The target is a bacterial flavin reductase-like domain-containing protein.

Target sequence: MSNSAINPRSFRSLMSGWITGIAIVTAEVDGERVGIVCNSLTSVSLDPILVSWCVDKKIASYPLWRNAMNWAVHFVDAGQEELVHRFTTHGVDRFAGLELIEPSAEHPALALACAQTYFTARTTAQHEAGDHVIIVGEVLAFSDGISQPLTFFRGKFLPGPTV

Starting binder sequence: GGRKMTEEEKKEFIQIARDPDYTLLEIAFAAYQFFRDFSPEYKKEIIEEILEEAEDLSEDAKDLLELQK

Here is the predicted structure of the unmutated complex.
């Protein structure tokens, strides 16, 4: 065994066996609307109520995410694959034609009206973490629906269980 | 089904899969969209063909395609 380095490709293969949900995170920053698909959402704390997710430093909207103070997280359902397509397509206006919940003094995060399960949060910390930044936020409000989730497992998008 | 991937579709997917601006999660979703209508046997065959033909895929993209089989 070499003690010089762990093989990143082998570790990524290992981590592909860790099933996740799929989320879309949205914000309006300096008058620009940004949205990305992520699978790194984690519940961190209940007192205060904190979540985290990771933003990849290589994405075009990365500088905007560093300045994002209020954002919304939407759980993606199995029937919403077209929404994922939209937020993974480059070179288009990802928000065109979507019904939005616009930021206001009372509701400061930009959100998607189509989601059954979503929450809003404000950034409380950001931590440099290699090729990503960990964004931590305090949850301000949420709306809960029951649906079949879209999941990510072994590199594949799959419908998850129903309850 | 017996549907086959067109040459245009194959080129489009390869352009996404080789593009350094796409994240691995984004490439995985493209794979999901492009391959979901194929029979399991054909999906395996077309993915093997893509792996042989596309010269500029990152090792991460290649590993992801192997997982799709």
């Amino acid at each position: 065994m070499s003690n010089s380095a762990i093989n990143p490709r082998s570790f990524r293969s290992l981590m592909s066996g860790w099933i996740t949900g799929i989320a879309i995170v949205t914000a309006e920053v300096d008058g620009e609307r940004v949205g990305i698909v992520c699978n790194s959402l984690t519940s961190v704390s209940l007192d205060p109520i904190l979540v985290s997710w990771c933003v990849d430093k290589k994405i075009a909207s990365y500088p905007l995410w560093r300045n994002a103070m209020n954002w919304a997280v939407h759980f993606v359902d199995a029937g919403q694959e077209e929404l994922v397509h939209r937020f993974t397509t480059h070179g288009v206006d990802r928000f065109a034609g979507l019904e939005l919940i616009e930021p206001s003094a009372e509701h400061p995060a930009l959100a998607l009206a189509c989601a059954q399960t979503y929450f809003t949060a404000r950034t409380t910390a950001q931590h440099e973490a290699g090729d990503h930044v960990i964004i931590v936020g305090e949850v301000l409000a949420f709306s809960d629906g029951i649906s079949q989730p879209l999941t990510f497992f072994r590199g594949k998008f799959l419908p998850g269980p129903t309850v | 089904g017996g549907r086959k991937m067109t040459e245009e579709e194959k080129k489009e997917f390869i352009q996404i899969a080789r593009d350094p601006d796409y994240t691995l999660l984004e490439i995985a979703f493209a794979a999901y969209q492009f391959f979901r209508d194929f029979s399991p046997e054909y999906k395996k065959e077309i993915i093997e063909e893509i792996l042989e033909e596309a010269e500029d895929l990152s090792e991460d993209a290649k590993d992801l395609l192997e997982l799709q089989k």

All structures and binding effects described here are computed predictions rather than measurements.

## Design 1

The binder receives Pro20→Ala + Glu59→Arg. Loop residue Pro20 makes a backbone hydrogen bond to target Lys58, and Glu59 in helix 4 forms a salt bridge with target Arg9. The pair is predicted to impair binding severely, and no reliable binding mode emerges. Repulsion between the arginines is a plausible cause, although losing the rigid proline may contribute.

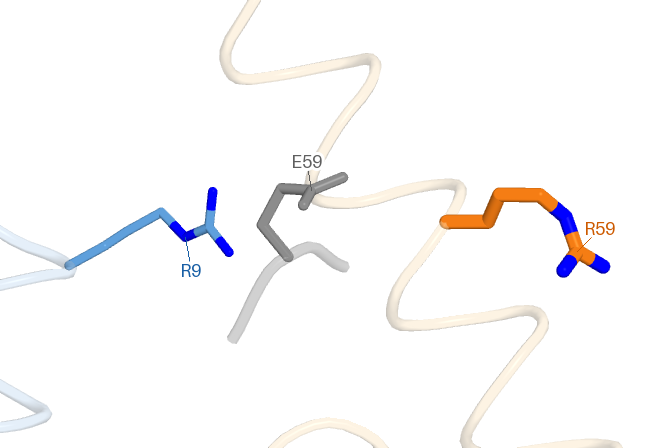
Glu59→Arg beside target Arg9, overlaid on the reference pose, with the old side chain gray, the new one orange and target residues blue. These views use one predicted model apiece and draw its polar contacts as dashes; the text goes by what most predictions agree on, which may be fewer bonds.

## Design 2

Glu59→Arg + Gln68→Thr alters two helix 4 residues, which respectively pair with target Arg9 and hydrogen-bond to the target Gly155 backbone. The predicted loss is large, and the binder cannot be placed with confidence. The charge reversal shared with design 1 is the likely cause, but it is never tested alone.

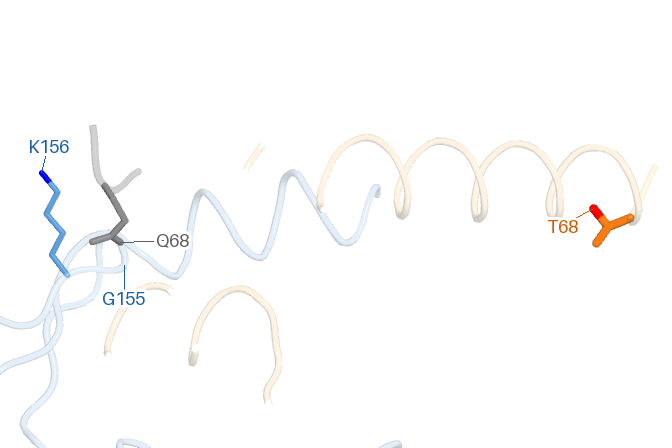
Gln68→Thr, overlaid on the reference pose, near target Gly155 and Lys156.

## Design 3

Arg36→Lys changes a binder loop residue with no persistent target contact. Predicted binding is essentially unchanged, and the substitution is not kept. Lysine only grazes target Glu81, consistent with a peripheral swap that preserves charge.

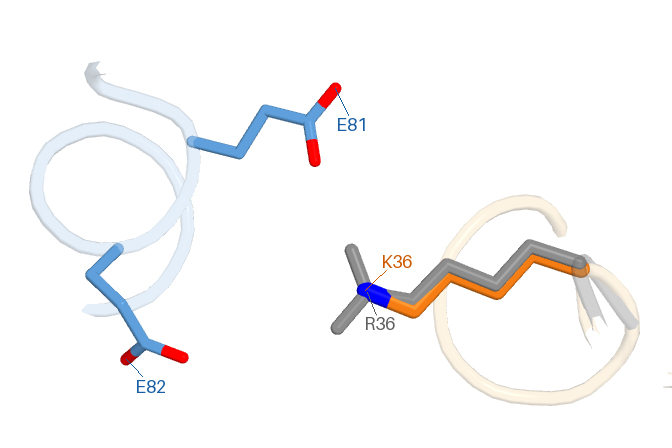
Arg36→Lys near target Glu81 and Glu82.

## Design 4

Tyr22→Phe removes the hydroxyl from a binder loop residue that rests against target His90 and makes a backbone hydrogen bond to target Lys58. The modelled interaction gets weaker. Phenylalanine keeps both contacts, so they do not explain the apparent value of the hydroxyl.

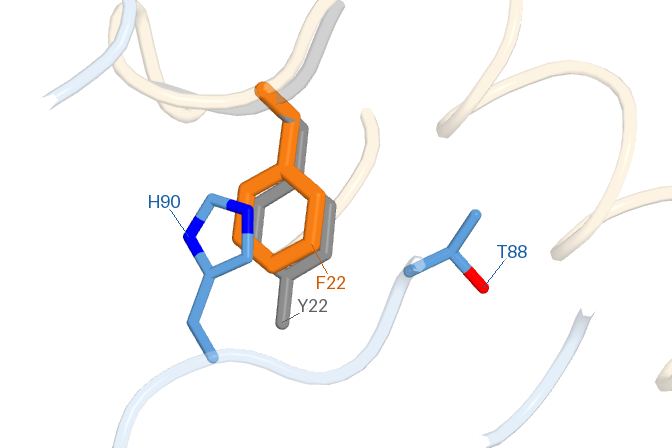
Tyr22→Phe beside target Thr88 and His90.

## Design 5

The substitutions are Glu26→Ile + Leu67→Phe. Glu26 in binder helix 2 lies against target Thr88 and His90, hydrogen-bonds to that histidine and forms a salt bridge with target Arg94. Leu67 in helix 4 touches target Arg154. The calculation strongly disfavors the pair and yields no dependable complex. Isoleucine cannot make glutamate's polar bonds, which may explain the loss, though the bulkier phenylalanine could also interfere.

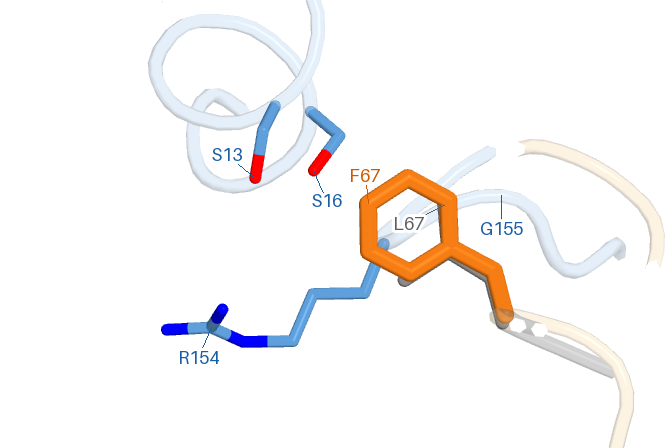
Leu67→Phe among target Ser13, Ser16, Arg154 and Gly155.

## Design 6

Tyr22→Pro replaces the binder loop residue that contacts target Lys58 and His90. This design is predicted to bind far worse, and its placement is uncertain. Proline removes the aromatic ring and restricts the backbone, possibly distorting the loop.

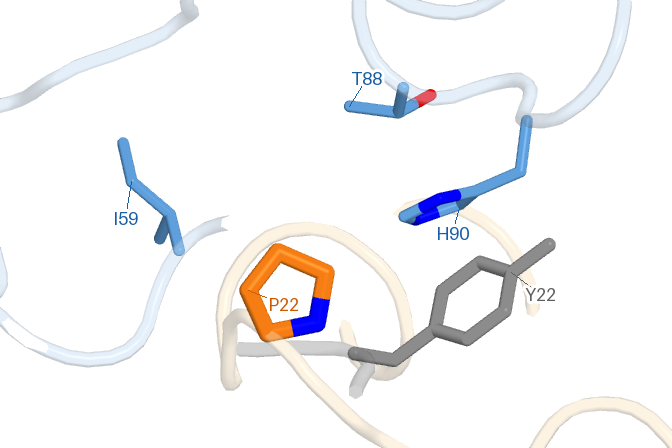
Tyr22→Pro near target Ile59, Thr88 and His90.

## Design 7

Glu26→Phe + Leu67→His replaces the binder glutamate facing target Thr88, His90 and Arg94 and the leucine touching target Arg154. A large predicted loss follows, with no well-defined binding mode. Removal of the carboxylate is again a likely factor, although the effect of histidine cannot be separated.

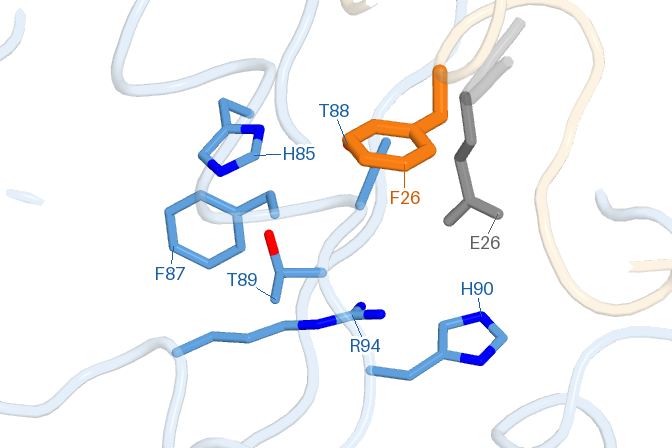
Glu26→Phe near target Thr88, His90 and Arg94.

## Design 8

Glu26→Arg + Ala28→Thr alters binder helix 2, where Glu26 pairs with target Arg94 and Ala28 sits against target Phe152 and Phe157. The modelled interaction gets much weaker, and no trustworthy pose remains. The new arginine probably repels target Arg94, while branched threonine may crowd the aromatic rings.

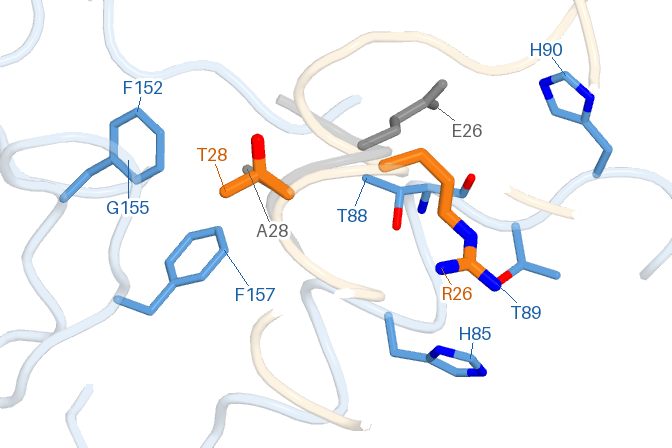
Glu26→Arg + Ala28→Thr near target Thr88, His90, Phe152 and Phe157.

## Design 9

The binder receives Leu24→Tyr + Leu67→Ile. Leu24 in helix 2 scarcely reaches target Arg12, and Leu67 touches target Arg154. The pair is predicted to improve binding, and this design replaces the starting binder as the reference.

Tyr24 lies against target Arg12 and Phe152, while Ile67 contacts target Arg12, Ser13, Ser16 and Arg154. Elsewhere, binder Asp60 gains a salt bridge with target Lys58 and binder Asp63 settles against target Arg12. In exchange, binder Leu25 leaves target Phe157 and binder Lys43 approaches the like-charged target Lys156. Fuller packing around target Arg12 probably underlies the gain, but neither substitution can be credited alone.

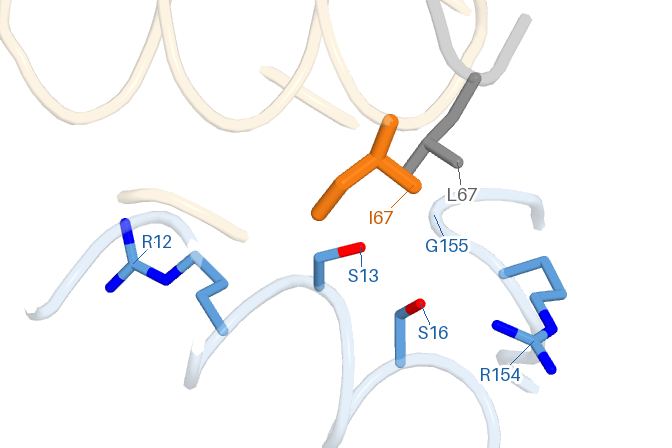
Leu67→Ile among target Arg12, Ser13, Ser16 and Arg154.

## Design 10

Tyr22→Lys + Ile67→Leu removes the binder ring beside target His90 and reverts the isoleucine touching target Arg12, Ser13, Ser16 and Arg154. The predicted loss is large. Of those partners, Leu67 retains only Arg154. Lys22 keeps the tyrosine's contacts and adds a hydrogen bond to the target Thr88 backbone, but binder Glu26 loses its salt bridge with target Arg94. Reduced packing and a disturbed polar network may both contribute.

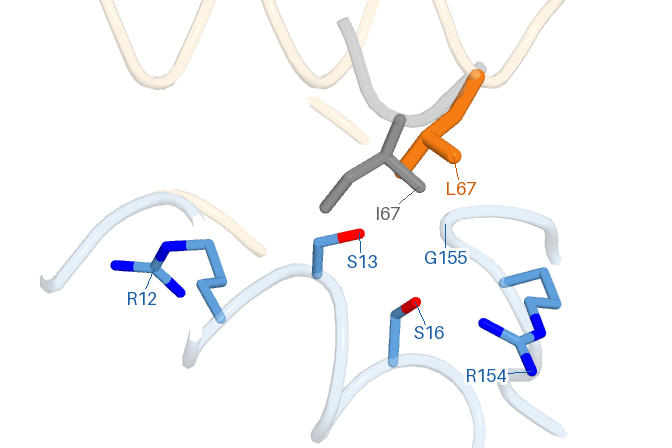
Ile67→Leu among target Arg12, Ser13, Ser16 and Arg154.

## Design 11

Leu25→Met + Glu26→Met changes neighbors in binder helix 2. Leu25 nestles against target Val37, Cys38, Asn39 and Phe152, while Glu26 bonds to target His90 and Arg94. This design is predicted to bind much worse. Met25 trades target Val37 and Cys38 for Phe157, and Met26 touches target Thr88 and His90 without polar bonds. Binder Tyr22 and Tyr32 also lose their hydrogen bonds to target Lys58 and Glu81, respectively. Methionine appears to reproduce neither leucine's fit nor glutamate's polar role.

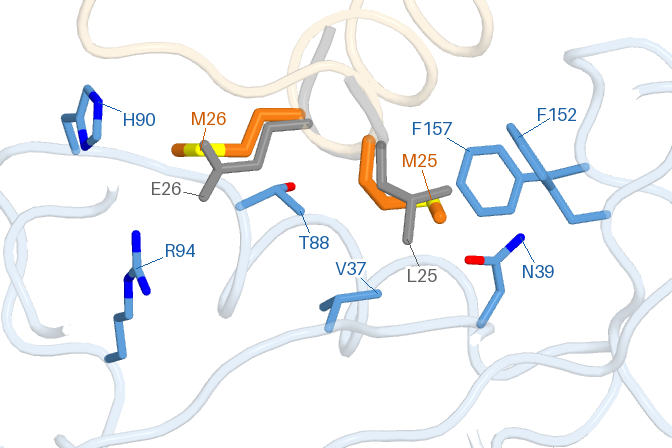
Leu25→Met + Glu26→Met near target Val37, Asn39, His90, Arg94 and Phe152.

## Design 12

Gln68→Leu replaces a residue near the binder's C-terminus that touches target Gly155 and hydrogen-bonds to its backbone. The modelled interaction gets stronger, and Leu68 joins Tyr24 and Ile67 in the reference. Leucine gives up the hydrogen bond but lies against target Gly155 and Lys156, while binder Gln33 gains a hydrogen bond to target His85. Nonpolar packing along this target loop may be worth more than a polar bond that competes with water.

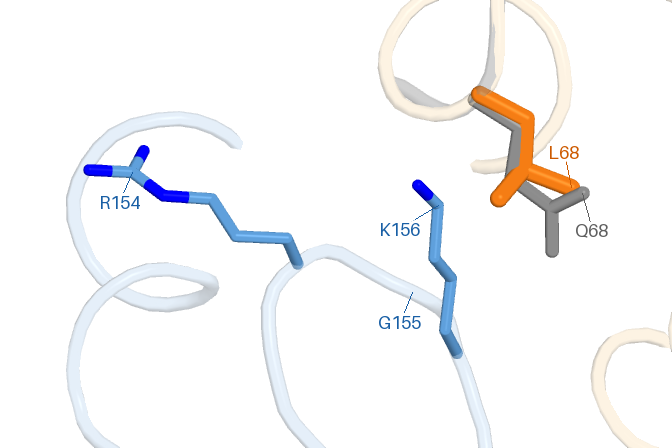
Gln68→Leu beside target Arg154, Gly155 and Lys156.

## Design 13

The binder receives Leu25→Asn + Asp63→Gln. Leu25 occupies the patch around target Val37 and Phe152, and Asp63 in helix 4 forms salt bridges with target Arg9 and Arg12. The calculation strongly disfavors the pair, leaving the binding mode unresolved. A polar amide on a largely nonpolar patch and the loss of a complementary charge are both plausible causes.

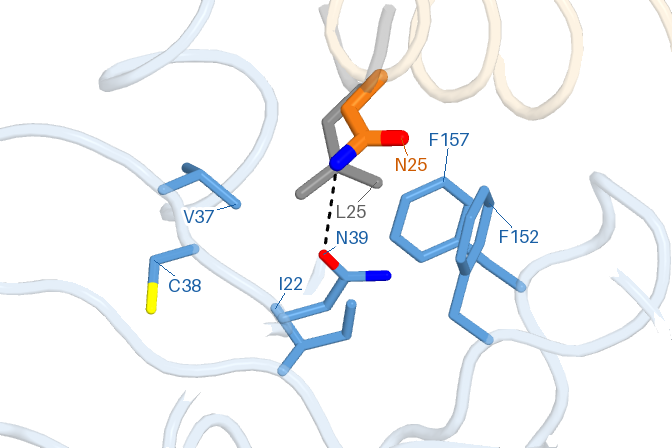
Leu25→Asn among target Val37, Cys38, Asn39 and Phe152.

## Design 14

Tyr22→Ile + Tyr24→Trp replaces two binder tyrosines, the first contacting target Lys58 and His90, the second target Arg12 and Phe152. The substitutions are predicted to impair binding greatly. Ile22 keeps the backbone hydrogen bond but leaves target His90. Trp24 retains both partners, yet binder Glu59 loses its salt bridge with target Arg9 and binder Asp63 its packing against target Arg12. The loop may need its ring, and the larger indole may displace helix 4.

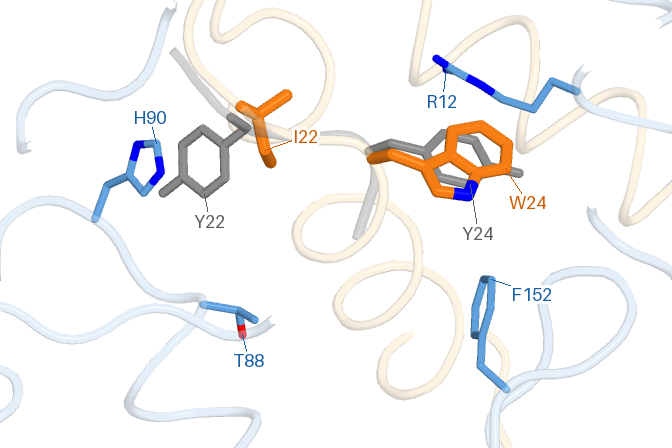
Tyr22→Ile + Tyr24→Trp near target Arg12, Thr88, His90 and Phe152.

## Design 15

Glu26→Phe + Lys43→Ala removes the binder carboxylate bonded to target His90 and Arg94, along with a helix 3 charge near target Lys156. The modelled interaction gets far weaker. Phe26 touches only target Thr88 and Thr89, Ala43 makes no lasting contact, and binder Tyr32 loses its hydrogen bond to target Glu81. Any relief of lysine repulsion seems too small to offset the missing polar bonds.

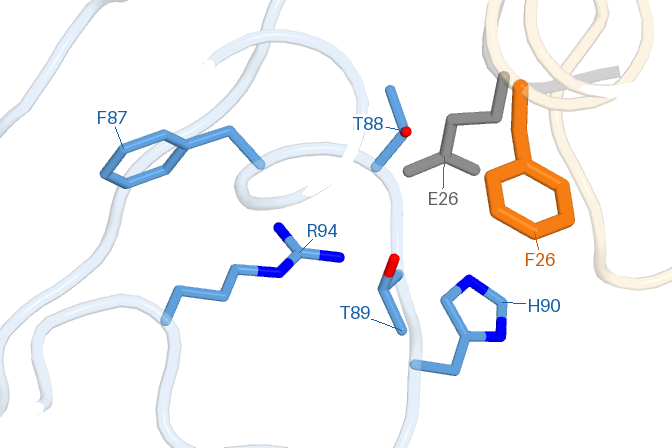
Glu26→Phe beside target Thr88, Thr89, His90 and Arg94.

## Design 16

Gln33→Leu changes a binder helix 2 residue that touches and hydrogen-bonds to target His85. Predicted binding stays about level, and the reference keeps glutamine. Leucine still rests on the histidine, suggesting that the hydrogen bond adds little or that packing compensates for it.

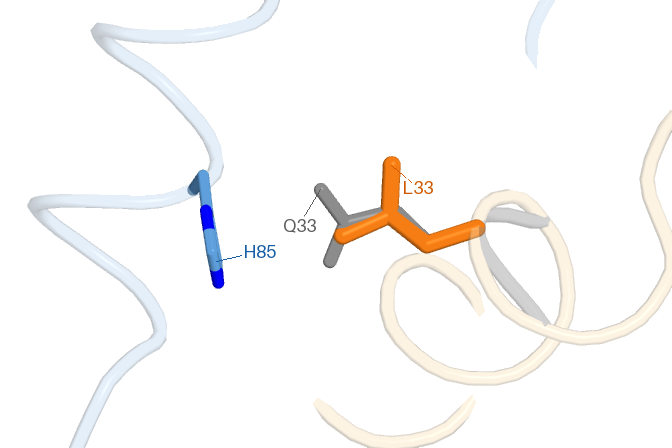
Gln33→Leu beside target His85.

## Design 17

The substitutions are Tyr24→Gln + Leu25→Trp. Binder Tyr24 covers target Arg12 and Phe152, and binder Leu25 meets target Val37, Cys38, Asn39 and Phe152. The result is a large predicted loss. Gln24 hydrogen-bonds to target Arg12 but leaves Phe152. Trp25 keeps leucine's partners, reaches target Phe157 and hydrogen-bonds to the target Val37 backbone. However, binder Tyr22, Tyr32 and Gln33 all lose hydrogen bonds to the target, suggesting that the added bulk, the missing tyrosine or both shift helix 2.

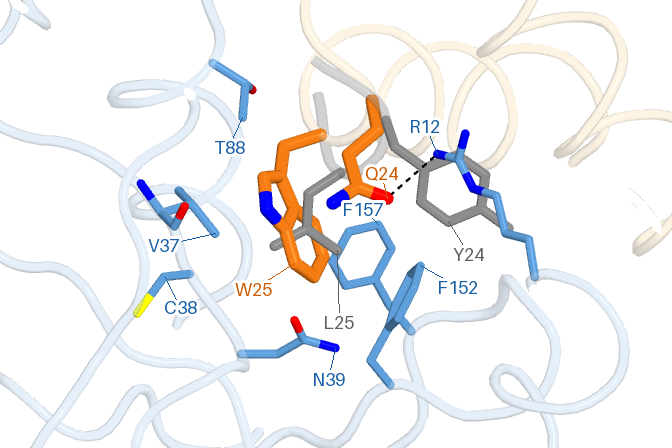
Tyr24→Gln + Leu25→Trp near target Arg12, Val37, Phe152 and Phe157.

## Design 18

Phe29→Arg replaces a binder helix 2 ring set among target Glu81, Val84, His85 and Phe157. The design is predicted to bind worse. Arg29 trades target Glu81 for Thr88 and forms no salt bridge, while binder Gln33 loses contact with target His85. This partly nonpolar site probably suits a flat ring better than a flexible, charged chain.

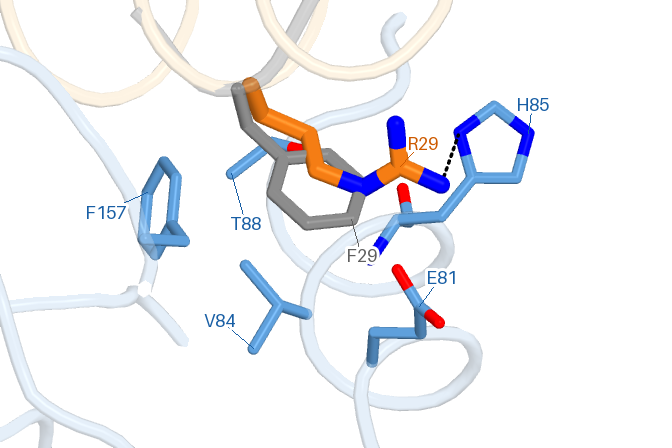
Phe29→Arg among target Glu81, Val84, His85, Thr88 and Phe157.

## Design 19

Ile67→Gln changes the binder residue lying against target Arg12, Ser13, Ser16 and Arg154. The calculation disfavors it. Glutamine hydrogen-bonds to target Ser16 and still touches Arg154, but loses the other packing contacts. Since leucine also covers less of this site, isoleucine's particular branched shape appears to matter.

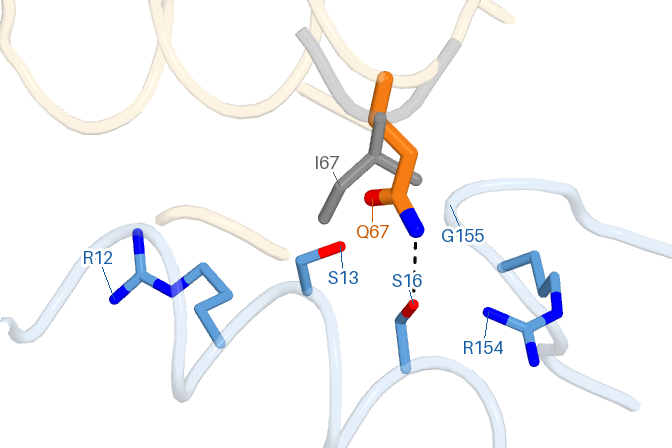
Ile67→Gln among target Arg12, Ser13, Ser16 and Arg154.

## Final design and target preferences

Design 12 is the best overall. It carries Leu24→Tyr + Leu67→Ile + Gln68→Leu and is predicted to bind far better than the starting binder.

Final binder sequence: GGRKMTEEEKKEFIQIARDPDYTYLEIAFAAYQFFRDFSPEYKKEIIEEILEEAEDLSEDAKDLLEILK

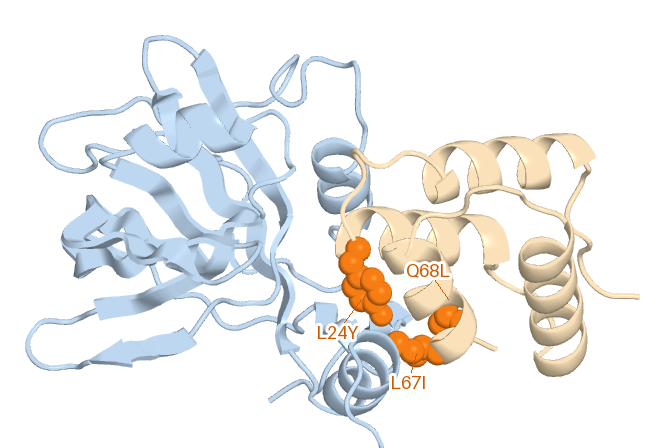
The final complex, with the target pale blue, the binder pale orange and side chains that differ from the start as orange spheres.

Binder helices 2 and 4 carry most of the modelled interface. On helix 2, the predictions favor Tyr24 against target Arg12 and Phe152, a moderately sized Leu25 beside target Val37, and an aromatic Phe29 beside target Val84 and Phe157. The binder's small Ala28 and aromatic Tyr32 complete this face. Target His90 and Arg94 appear to need the carboxylate of binder Glu26: every design replacing it suffers a large predicted loss, although each carries a second substitution. In the preceding binder loop, Tyr22 is preferred even to phenylalanine.

On helix 4, the predictions favor keeping acidic Glu59, Asp60 and Asp63 opposite target Arg9, Arg12 and Lys58, with branched, nonpolar Ile67 and Leu68 along target Arg154 to Lys156. Binder positions 33 and 36 tolerate the substitutions tried. The calculations argue against positive charges facing the target's arginines, proline at binder position 22, and bulkier or more polar replacements at well-packed sites, even when these add a hydrogen bond.